# Reading the interface of a minibinder for Holliday junction resolvase

The starting design is an 86-residue minibinder modelled against the Holliday junction resolvase of Acidithiobacillus. All structures and outcomes here are computed predictions about the interface, and none is a measurement.

Target sequence: MSGRRSRNKGSRAERELFGLLADRLGQVVTRNLSQTRDAGCDSLSVPGFAIECKRVETTFQNAWMRQAVEATHSGHEIPVVFYRQSHHPWRAAFRCSDLLNHQAYTGLAHLDLDDAATFMRERVAPC

Starting binder: MTISKNEDEYIITLKYSSNNFFEIIQQVFELLEKFPEPGESELEIDSKKREIQLIFKSSYLSEEEIKKFKNELKEFLKSKGFKIID

Modelled complex:
């Protein structure tokens, strides 16, 4: 029962996240259940990003970003980990080097959902 | 701009008035490249509060070093035209 509850909670969280991202990005964000070779992420609808979704009871763990990095295949995608604890809002973690496009910057930057979406939108829409 | 300390960390809390935190983060990291002891740092960004927290492990930096960095960061951002709220 707990394993089934955990899978259902993760699936609902993913759908919630994709809806919230779609609203902010102005495009449909879908998960791809039919692909056998995802780029280590759940969303194909945001070009240039490998999105991981974590619905958890714990605080952020650096291992999640390491897993997201290992799951990218091309090195062209920016891994982003969206995470949410119960009773807390969604947050996103990026590598600082990706956020600033500069390898010398180490560490992680943690943003709320709105700020993460702003970065993603600006990165996708060259004006 | 303030400094706080947890058991293992120094935290610089930067409050700003501009709406574009990306420019501020870029300037922060430009200064960090000149600071001799960057170590691993983390950022917490809250654009609704217009706050950026820079988080440094206290095992890598002395209190004197973090105070120096804070003062240099404040002056650097002001020289770039950013309004930093004390």
């Amino acid at each position: 029962m707990s394993g089934r509850r955990s899978r259902n909670k993760g699936s609902r969280a993913e759908r919630e996240l994709f809806g919230l991202l779609a609203d902010r990005l102005g495009q449909v964000v879908t998960r791809n259940l039919s692909q056998t070779r995802d780029a280590g992420c759940d969303s194909l609808s945001v070009p240039g990003f490998a999105i991981e979704c974590k619905r958890v009871e714990t605080t952020f763990q650096n291992a999640w970003m390491r897993q997201a990095v290992e799951a990218t295949h091309s090195g062209h995608e920016i891994p982003v980990v969206f995470y949410r604890q119960s009773h807390h809002p969604w947050r996103a973690a990026f590598r600082c080097s990706d956020l600033l496009n500069h390898q010398a910057y180490t560490g992680l930057a943690h943003l709320d959902l709105d700020d993460a979406a702003t970065f993603m939108r600006e990165r996708v829409a060259p004006c | 701009m303030t400094i706080s300390k947890n058991e293992d960390e120094y935290i610089i809390t930067l409050k700003y008035s501009s709406n574009n935190f990306f420019e501020i983060i870029q300037q922060v990291f430009e200064l960090l490249e000149k600071f001799p002891e960057p170590g691993e740092s983390e950022l917490e960004i809250d654009s609704k509060k217009r706050e950026i927290q820079l988080i440094f492990k206290s095992s890598y930096l002395s209190e004197e070093e973090i105070k120096k960095f804070k003062n240099e960061l404040k002056e650097f951002l002001k020289s770039k035209g950013f309004k930093i709220i004390d």

The binder's first helix lays F21, F22, I25 and F29 over a largely hydrophobic target surface formed by C96, L99, L100, Y105, L111 and F119. Its third strand pairs with a target strand, with backbone hydrogen bonds from L43 and I45 to target L108 and H110. Binder E44, S47 and K48 add polar contacts.

Each design is built on and compared with the parent sequence, the best one so far. Changes always refer to binder residues.

## Design 1: Q26L

Q26, in the first helix, grazes target L100. What does leucine do here?

Result: The change is predicted to be neutral. L26 only skims target L100 and Y105, probably burying too little to matter. Elsewhere, binder E42 gains a hydrogen bond to target H110.

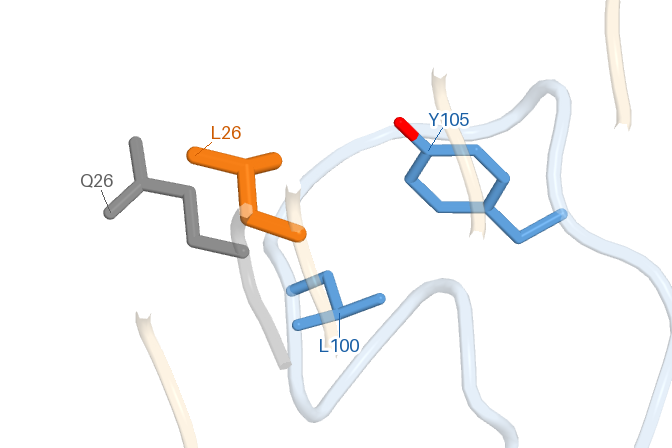
Q26L beside target L100 and Y105, with the old side chain gray, the new one orange and target residues blue. Each close-up shows one of several predicted models, with close polar atoms joined by dashes; the text counts only contacts that most of the models share.

## Design 2: S47R

S47, in the loop after the third strand, hydrogen-bonds to target D115 through both backbone and side chain. How does arginine compare?

Result: The design ranks lower and has no reliable placement on the target. Although arginine complements aspartate in charge, it may be too long for this close approach.

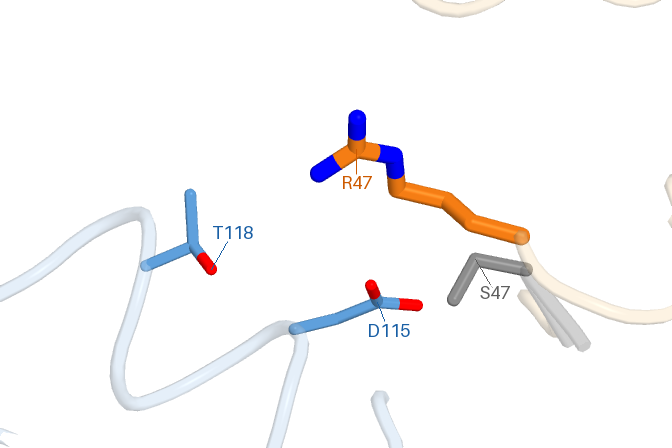
S47R with target D115 and T118.

## Design 3: F29K/L43S/D46F

Helix residue F29 rests on target C96, L100 and Y105. L43 contacts target C96 and A109 while pairing with the target strand, and D46 has no steady partner. What follows from replacing all three?

Result: The combination is predicted to be deleterious, leaving the binding mode uncertain. Losing hydrophobic cover around target C96 is a plausible cause, but no single change can be blamed.

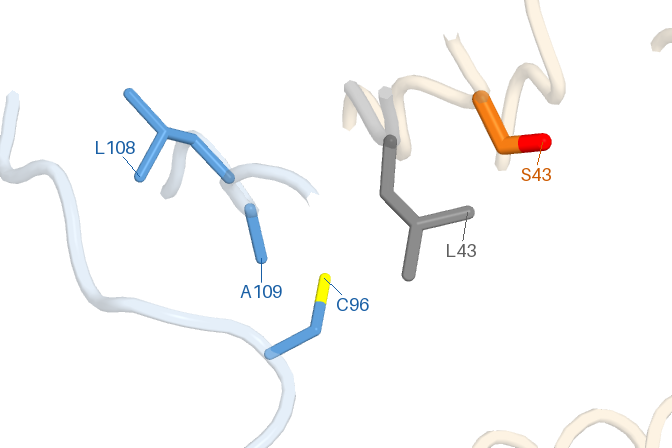
L43S near target C96, L108 and A109, with the variant laid onto the earlier pose.

## Design 4: E42L

E42, on the third strand, lies just within reach of target N62, L108 and H110. Does a hydrophobic side chain alter the ranking?

Result: The ranking holds about level. L42 merely brushes target T106, apparently exchanging one marginal contact for another.

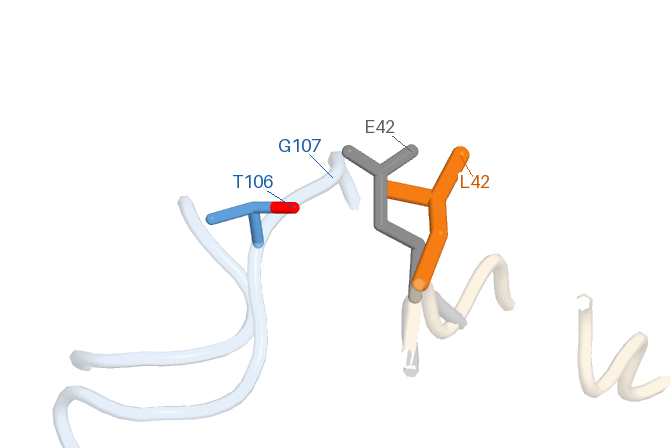
E42L near target T106 and G107, with the old binder laid onto the new pose.

## Design 5: L43T

L43 sits against target C96 and A109, its backbone bonded to target L108 and H110. What happens with the smaller threonine?

Result: The prediction is neutral. T43 keeps only the backbone bond to target L108, and binder I45 loses its packing against target L111. Threonine suits strands, but the contacts do not explain why these losses cost so little.

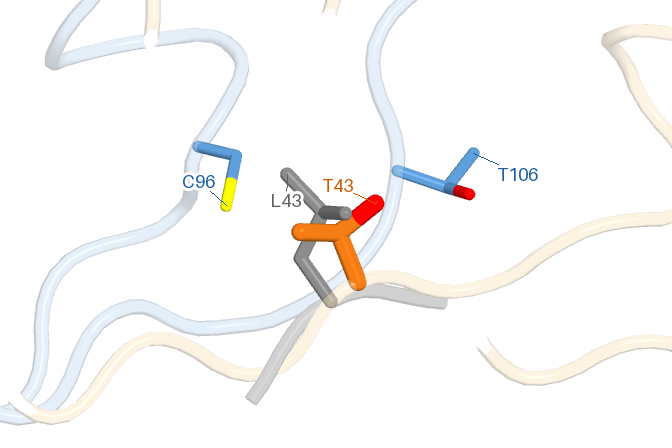
L43T near target C96 and T106, with the old binder laid onto the new pose.

## Design 6: E33Q

E33, in the first helix, lightly touches target H102 and Y105. What does removing its charge do?

Result: This design ranks alongside the parent sequence. Q33 settles against target Y105, evidently too modest a gain to register.

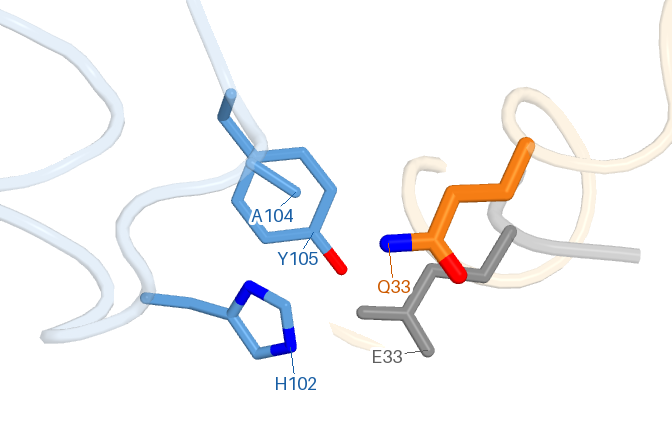
E33Q with target H102, A104 and Y105.

## Design 7: Q26R

Q26 makes only its glancing contact with target L100. How does a positive charge fare here?

Result: Arginine is predicted to be neutral. Like leucine, it just reaches target L100 and Y105, and it finds no acidic partner.

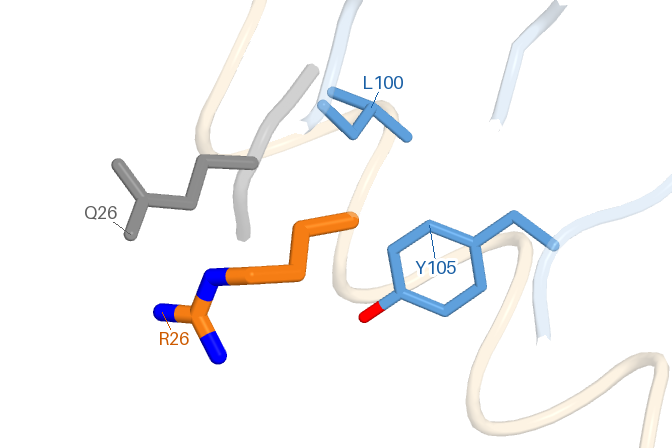
Q26R with target L100 and Y105.

## Design 8: Q26A

The same glutamine beside target L100 is trimmed to alanine. What is the effect?

Result: Again the ranking hardly moves, and A26 still grazes target L100. With hydrophobic, charged and small replacements all tolerated, position 26 appears peripheral.

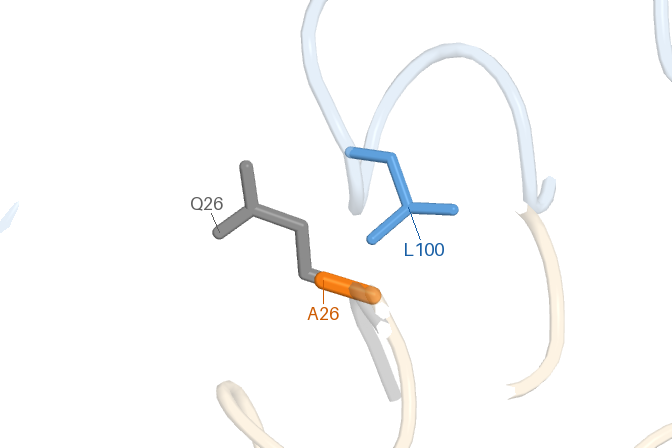
Q26A with target L100.

## Design 9: I45Y/S47N

I45 bonds to the backbone of target H110 and leans on target L111, while S47 engages target D115. How do two larger side chains fare?

Result: The pair ranks lower, with no dependable pose. Crowding near target L111 and D115 could explain this, though either change might be responsible.

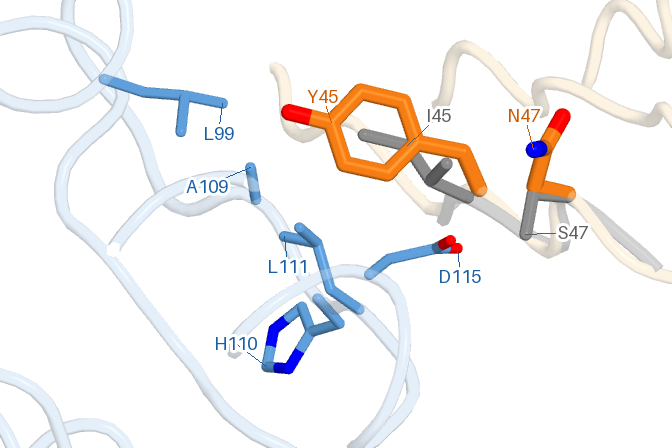
I45Y/S47N near target L99, A109, H110, L111 and D115, with the variant laid onto the earlier pose.

## Design 10: E30I

Helix residue E30 has a faint contact with target Y105. What does isoleucine make of this position?

Result: No real difference is predicted. I30 has no steady target contact, suggesting that position 30 contributes little to the interface.

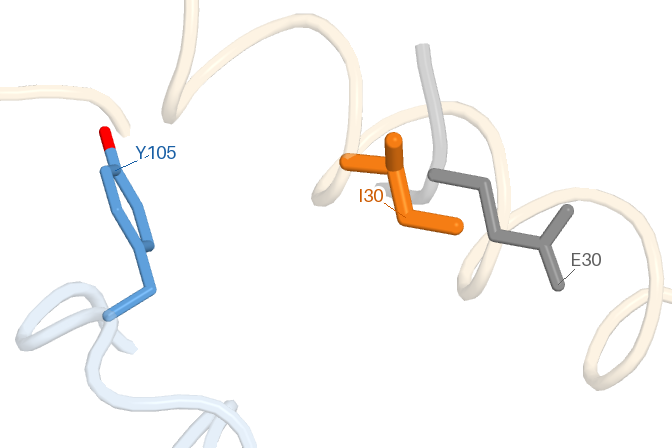
E30I with target Y105.

## Design 11: E33Q/E44R/I45N

E33 skims target H102 and Y105. E44 forms a salt bridge with target R91 and lies against target H110, and I45 contacts target H110 and L111. Where does this combination rank?

Result: It ranks about even with the parent sequence. Q33 packs against target H102 and Y105 and hydrogen-bonds to the histidine. N45 keeps the backbone pairing and bonds to target D115 instead of touching L111.

R44 stays against target H110 but loses the salt bridge. Binder K48 also loses its bridges to target D112 and D114, and binder L43 leaves target C96. The new hydrogen bonds may offset these losses.

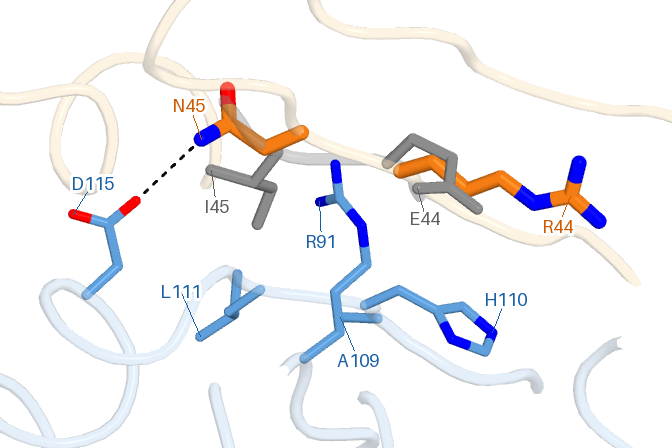
I45N and E44R with target R91, A109, H110, L111 and D115.

## Design 12: E33K/I55M

E33 sits at the fringe of target H102 and Y105, and I55, in the fourth strand, has no steady target contact. What do lysine and methionine bring?

Result: Together they are predicted to be neutral. K33 brushes target H102 and A104, and M55 remains disengaged, so the interface seems little altered.

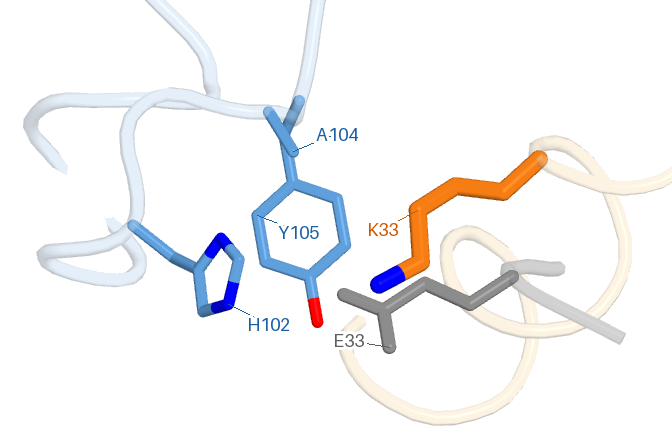
E33K with target H102, A104 and Y105.

## Design 13: E44D

E44 bridges to target R91 and rests against target H110. What happens when the acid is one carbon shorter?

Result: The change is predicted to be beneficial, and this design becomes the parent sequence. D44 gives up the packing against target H110 but keeps the salt bridge, and the backbone of binder I45 gains a hydrogen bond to target R91. The shorter acid may draw that arginine closer to the binder strand.

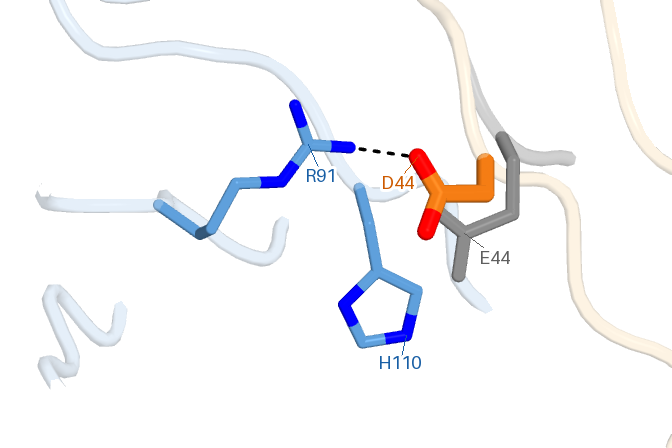
E44D with target R91 and H110.

## Design 14: E30L/E40Q/K48Y

E30 grazes target Y105, loop residue E40 grazes target N62, and K48 forms salt bridges with target D112 and D114. How does the design fare with all three charges removed?

Result: It ranks lower, and the pose shifts. L30 and Q40 have no steady contacts, while Y48 lies against target P89 and D112.

Binder L43 trades its backbone bond to target H110 for one to T106 and leaves target A109, which binder I45 now touches. Binder F29 loses target C96, and binder L32 meets target Y105. Losing the lysine's bridges may let the strand slip, although design 11 tolerated their loss and K48Y is not tested alone.

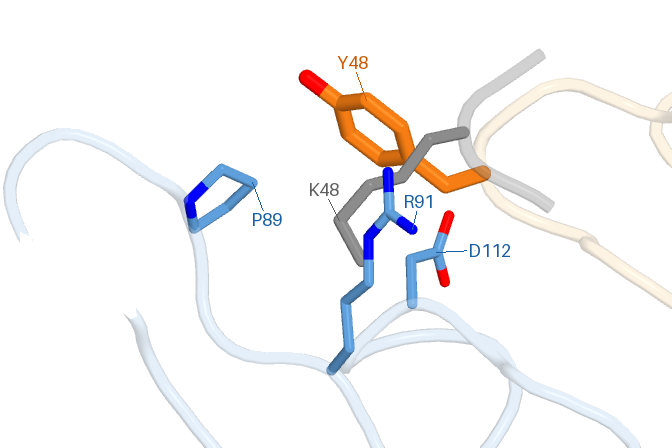
K48Y near target P89, R91 and D112, with the old binder laid onto the new pose.

## Design 15: F21W/E42N

Helix residue F21 covers target L111 and D115. In the current parent sequence, E42 hydrogen-bonds to target H110. What do a larger ring and a shorter amide do?

Result: The design ranks far higher, and both changes are carried forward. W21 keeps the same partners, N42 hydrogen-bonds to the backbone of target L108, and binder F22 gains contact with target L100. Tryptophan may cover the hydrophobic surface more fully while asparagine secures the strand pairing, but their shares cannot be separated.

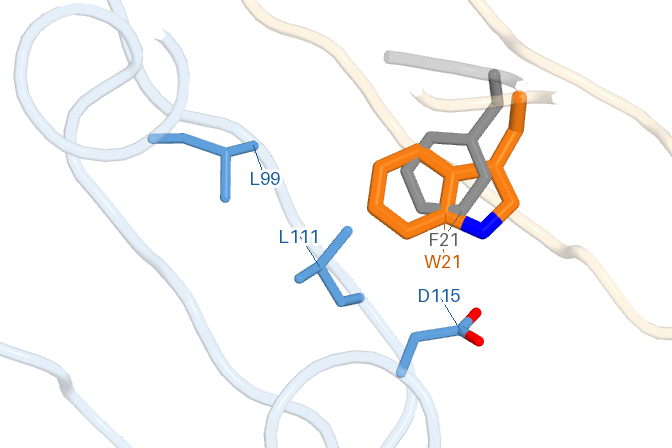
F21W with target L99, L111 and D115.

## Design 16: L14I/I66V

Neither L14, in the second strand, nor I66, in the second helix, has a steady target contact. Do these conservative changes matter?

Result: The predicted effect is neutral. Both new residues stay off the interface and presumably preserve the fold.

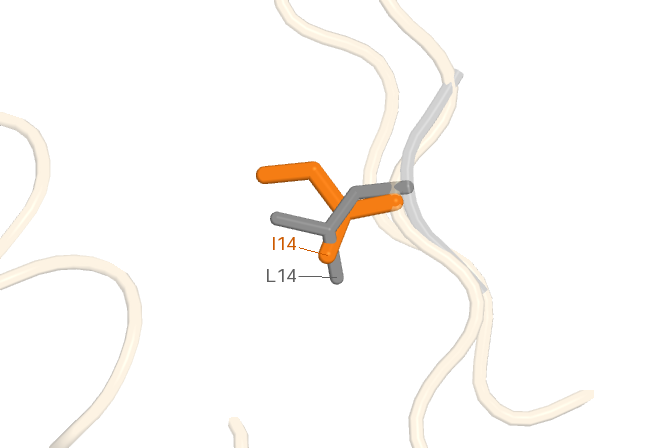
L14I, with no target residue close enough to be drawn.

## Design 17: E40D/D44K

E40 now rests against target G107, and D44 bridges to target R91. What comes of shortening one acid and reversing the other's charge?

Result: The pair is predicted to be strongly deleterious. D40 has no steady contact, and K44 only skims target R91 and H110. Repulsion from target R91 probably contributes. Yet arginine at 44 was tolerated alongside other changes in design 11, so the background or E40D may matter too.

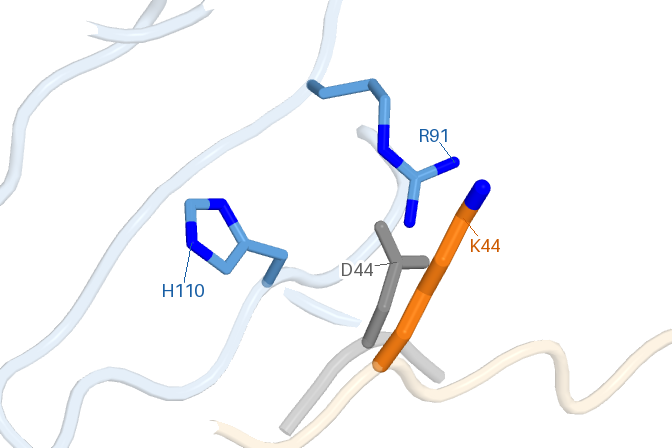
D44K with target R91 and H110.

## Design 18: E33Y/G39H/S41V

E33 now hydrogen-bonds to target H102 and Y105 and packs against that tyrosine. In the loop before the third strand, G39 makes a backbone hydrogen bond to target T106, and S41 brushes target C96, T106, G107 and L108. How do the replacements compare?

Result: The design ranks higher, and all three changes are kept. Y33 lies against target A104 and Y105 and hydrogen-bonds to the A104 backbone. H39 has no steady contact, V41 lightly touches target T106, G107 and L108, and binder E40 gains packing against target T106. Tyrosine's ring and hydroxyl plausibly suit this target loop, but its contribution is not isolated.

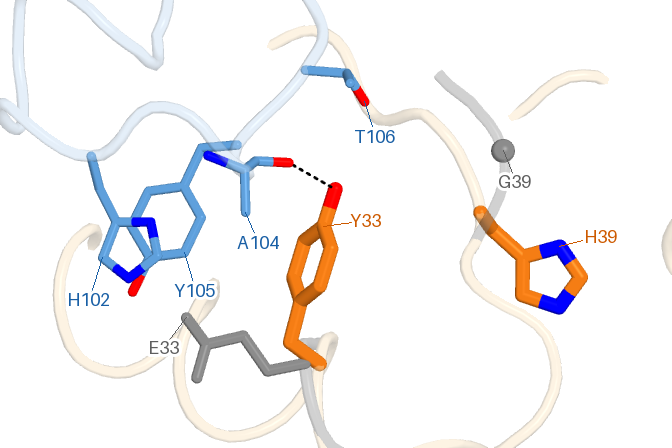
E33Y and G39H with target H102, A104, Y105 and T106.

## The final design

Design 18 is the best overall, carrying F21W/E33Y/G39H/S41V/E42N/E44D. It ranks far higher than the start, and its interface is predicted with confidence.

Final binder: MTISKNEDEYIITLKYSSNNWFEIIQQVFELLYKFPEPHEVNLDIDSKKREIQLIFKSSYLSEEEIKKFKNELKEFLKSKGFKIID

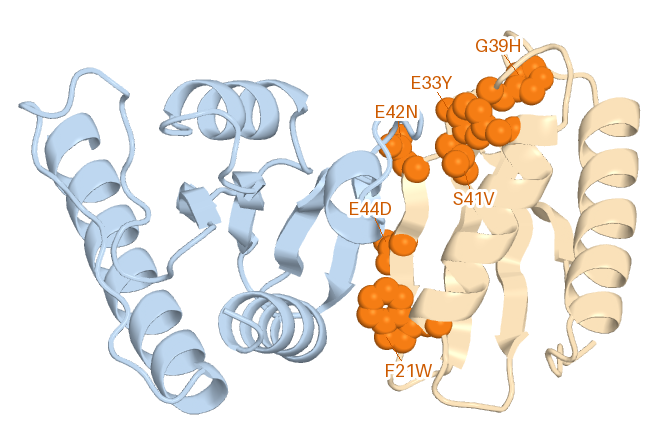
The final complex, with the target pale blue, the binder pale orange and side chains that differ from the start as orange spheres.

## What this target wants

The predictions favor a hydrophobic helix face beside a paired strand. Binder W21, F22, I25 and F29 cover the target surface around C96, L99, L100, L111 and F119, and Y33 extends that cover to target A104 and Y105. On the binder strand, N42 bonds to the target backbone, while L43 and I45 combine backbone pairing with hydrophobic packing, though smaller polar residues can be tolerated there. Binder E40 rests against target T106 and G107.

Among polar contacts, the models favor a short acid at 44 facing target R91, a small serine at 47 for target D115, and lysine at 48 near target D112 and D114. Binder positions 26 and 30 appear to offer little.

The clearest single change to avoid is arginine at 47. Combinations also rank lower when they make both 29 and 43 polar, enlarge both 45 and 47, strip the charges from 30, 40 and 48, or pair lysine at 44 with aspartate at 40.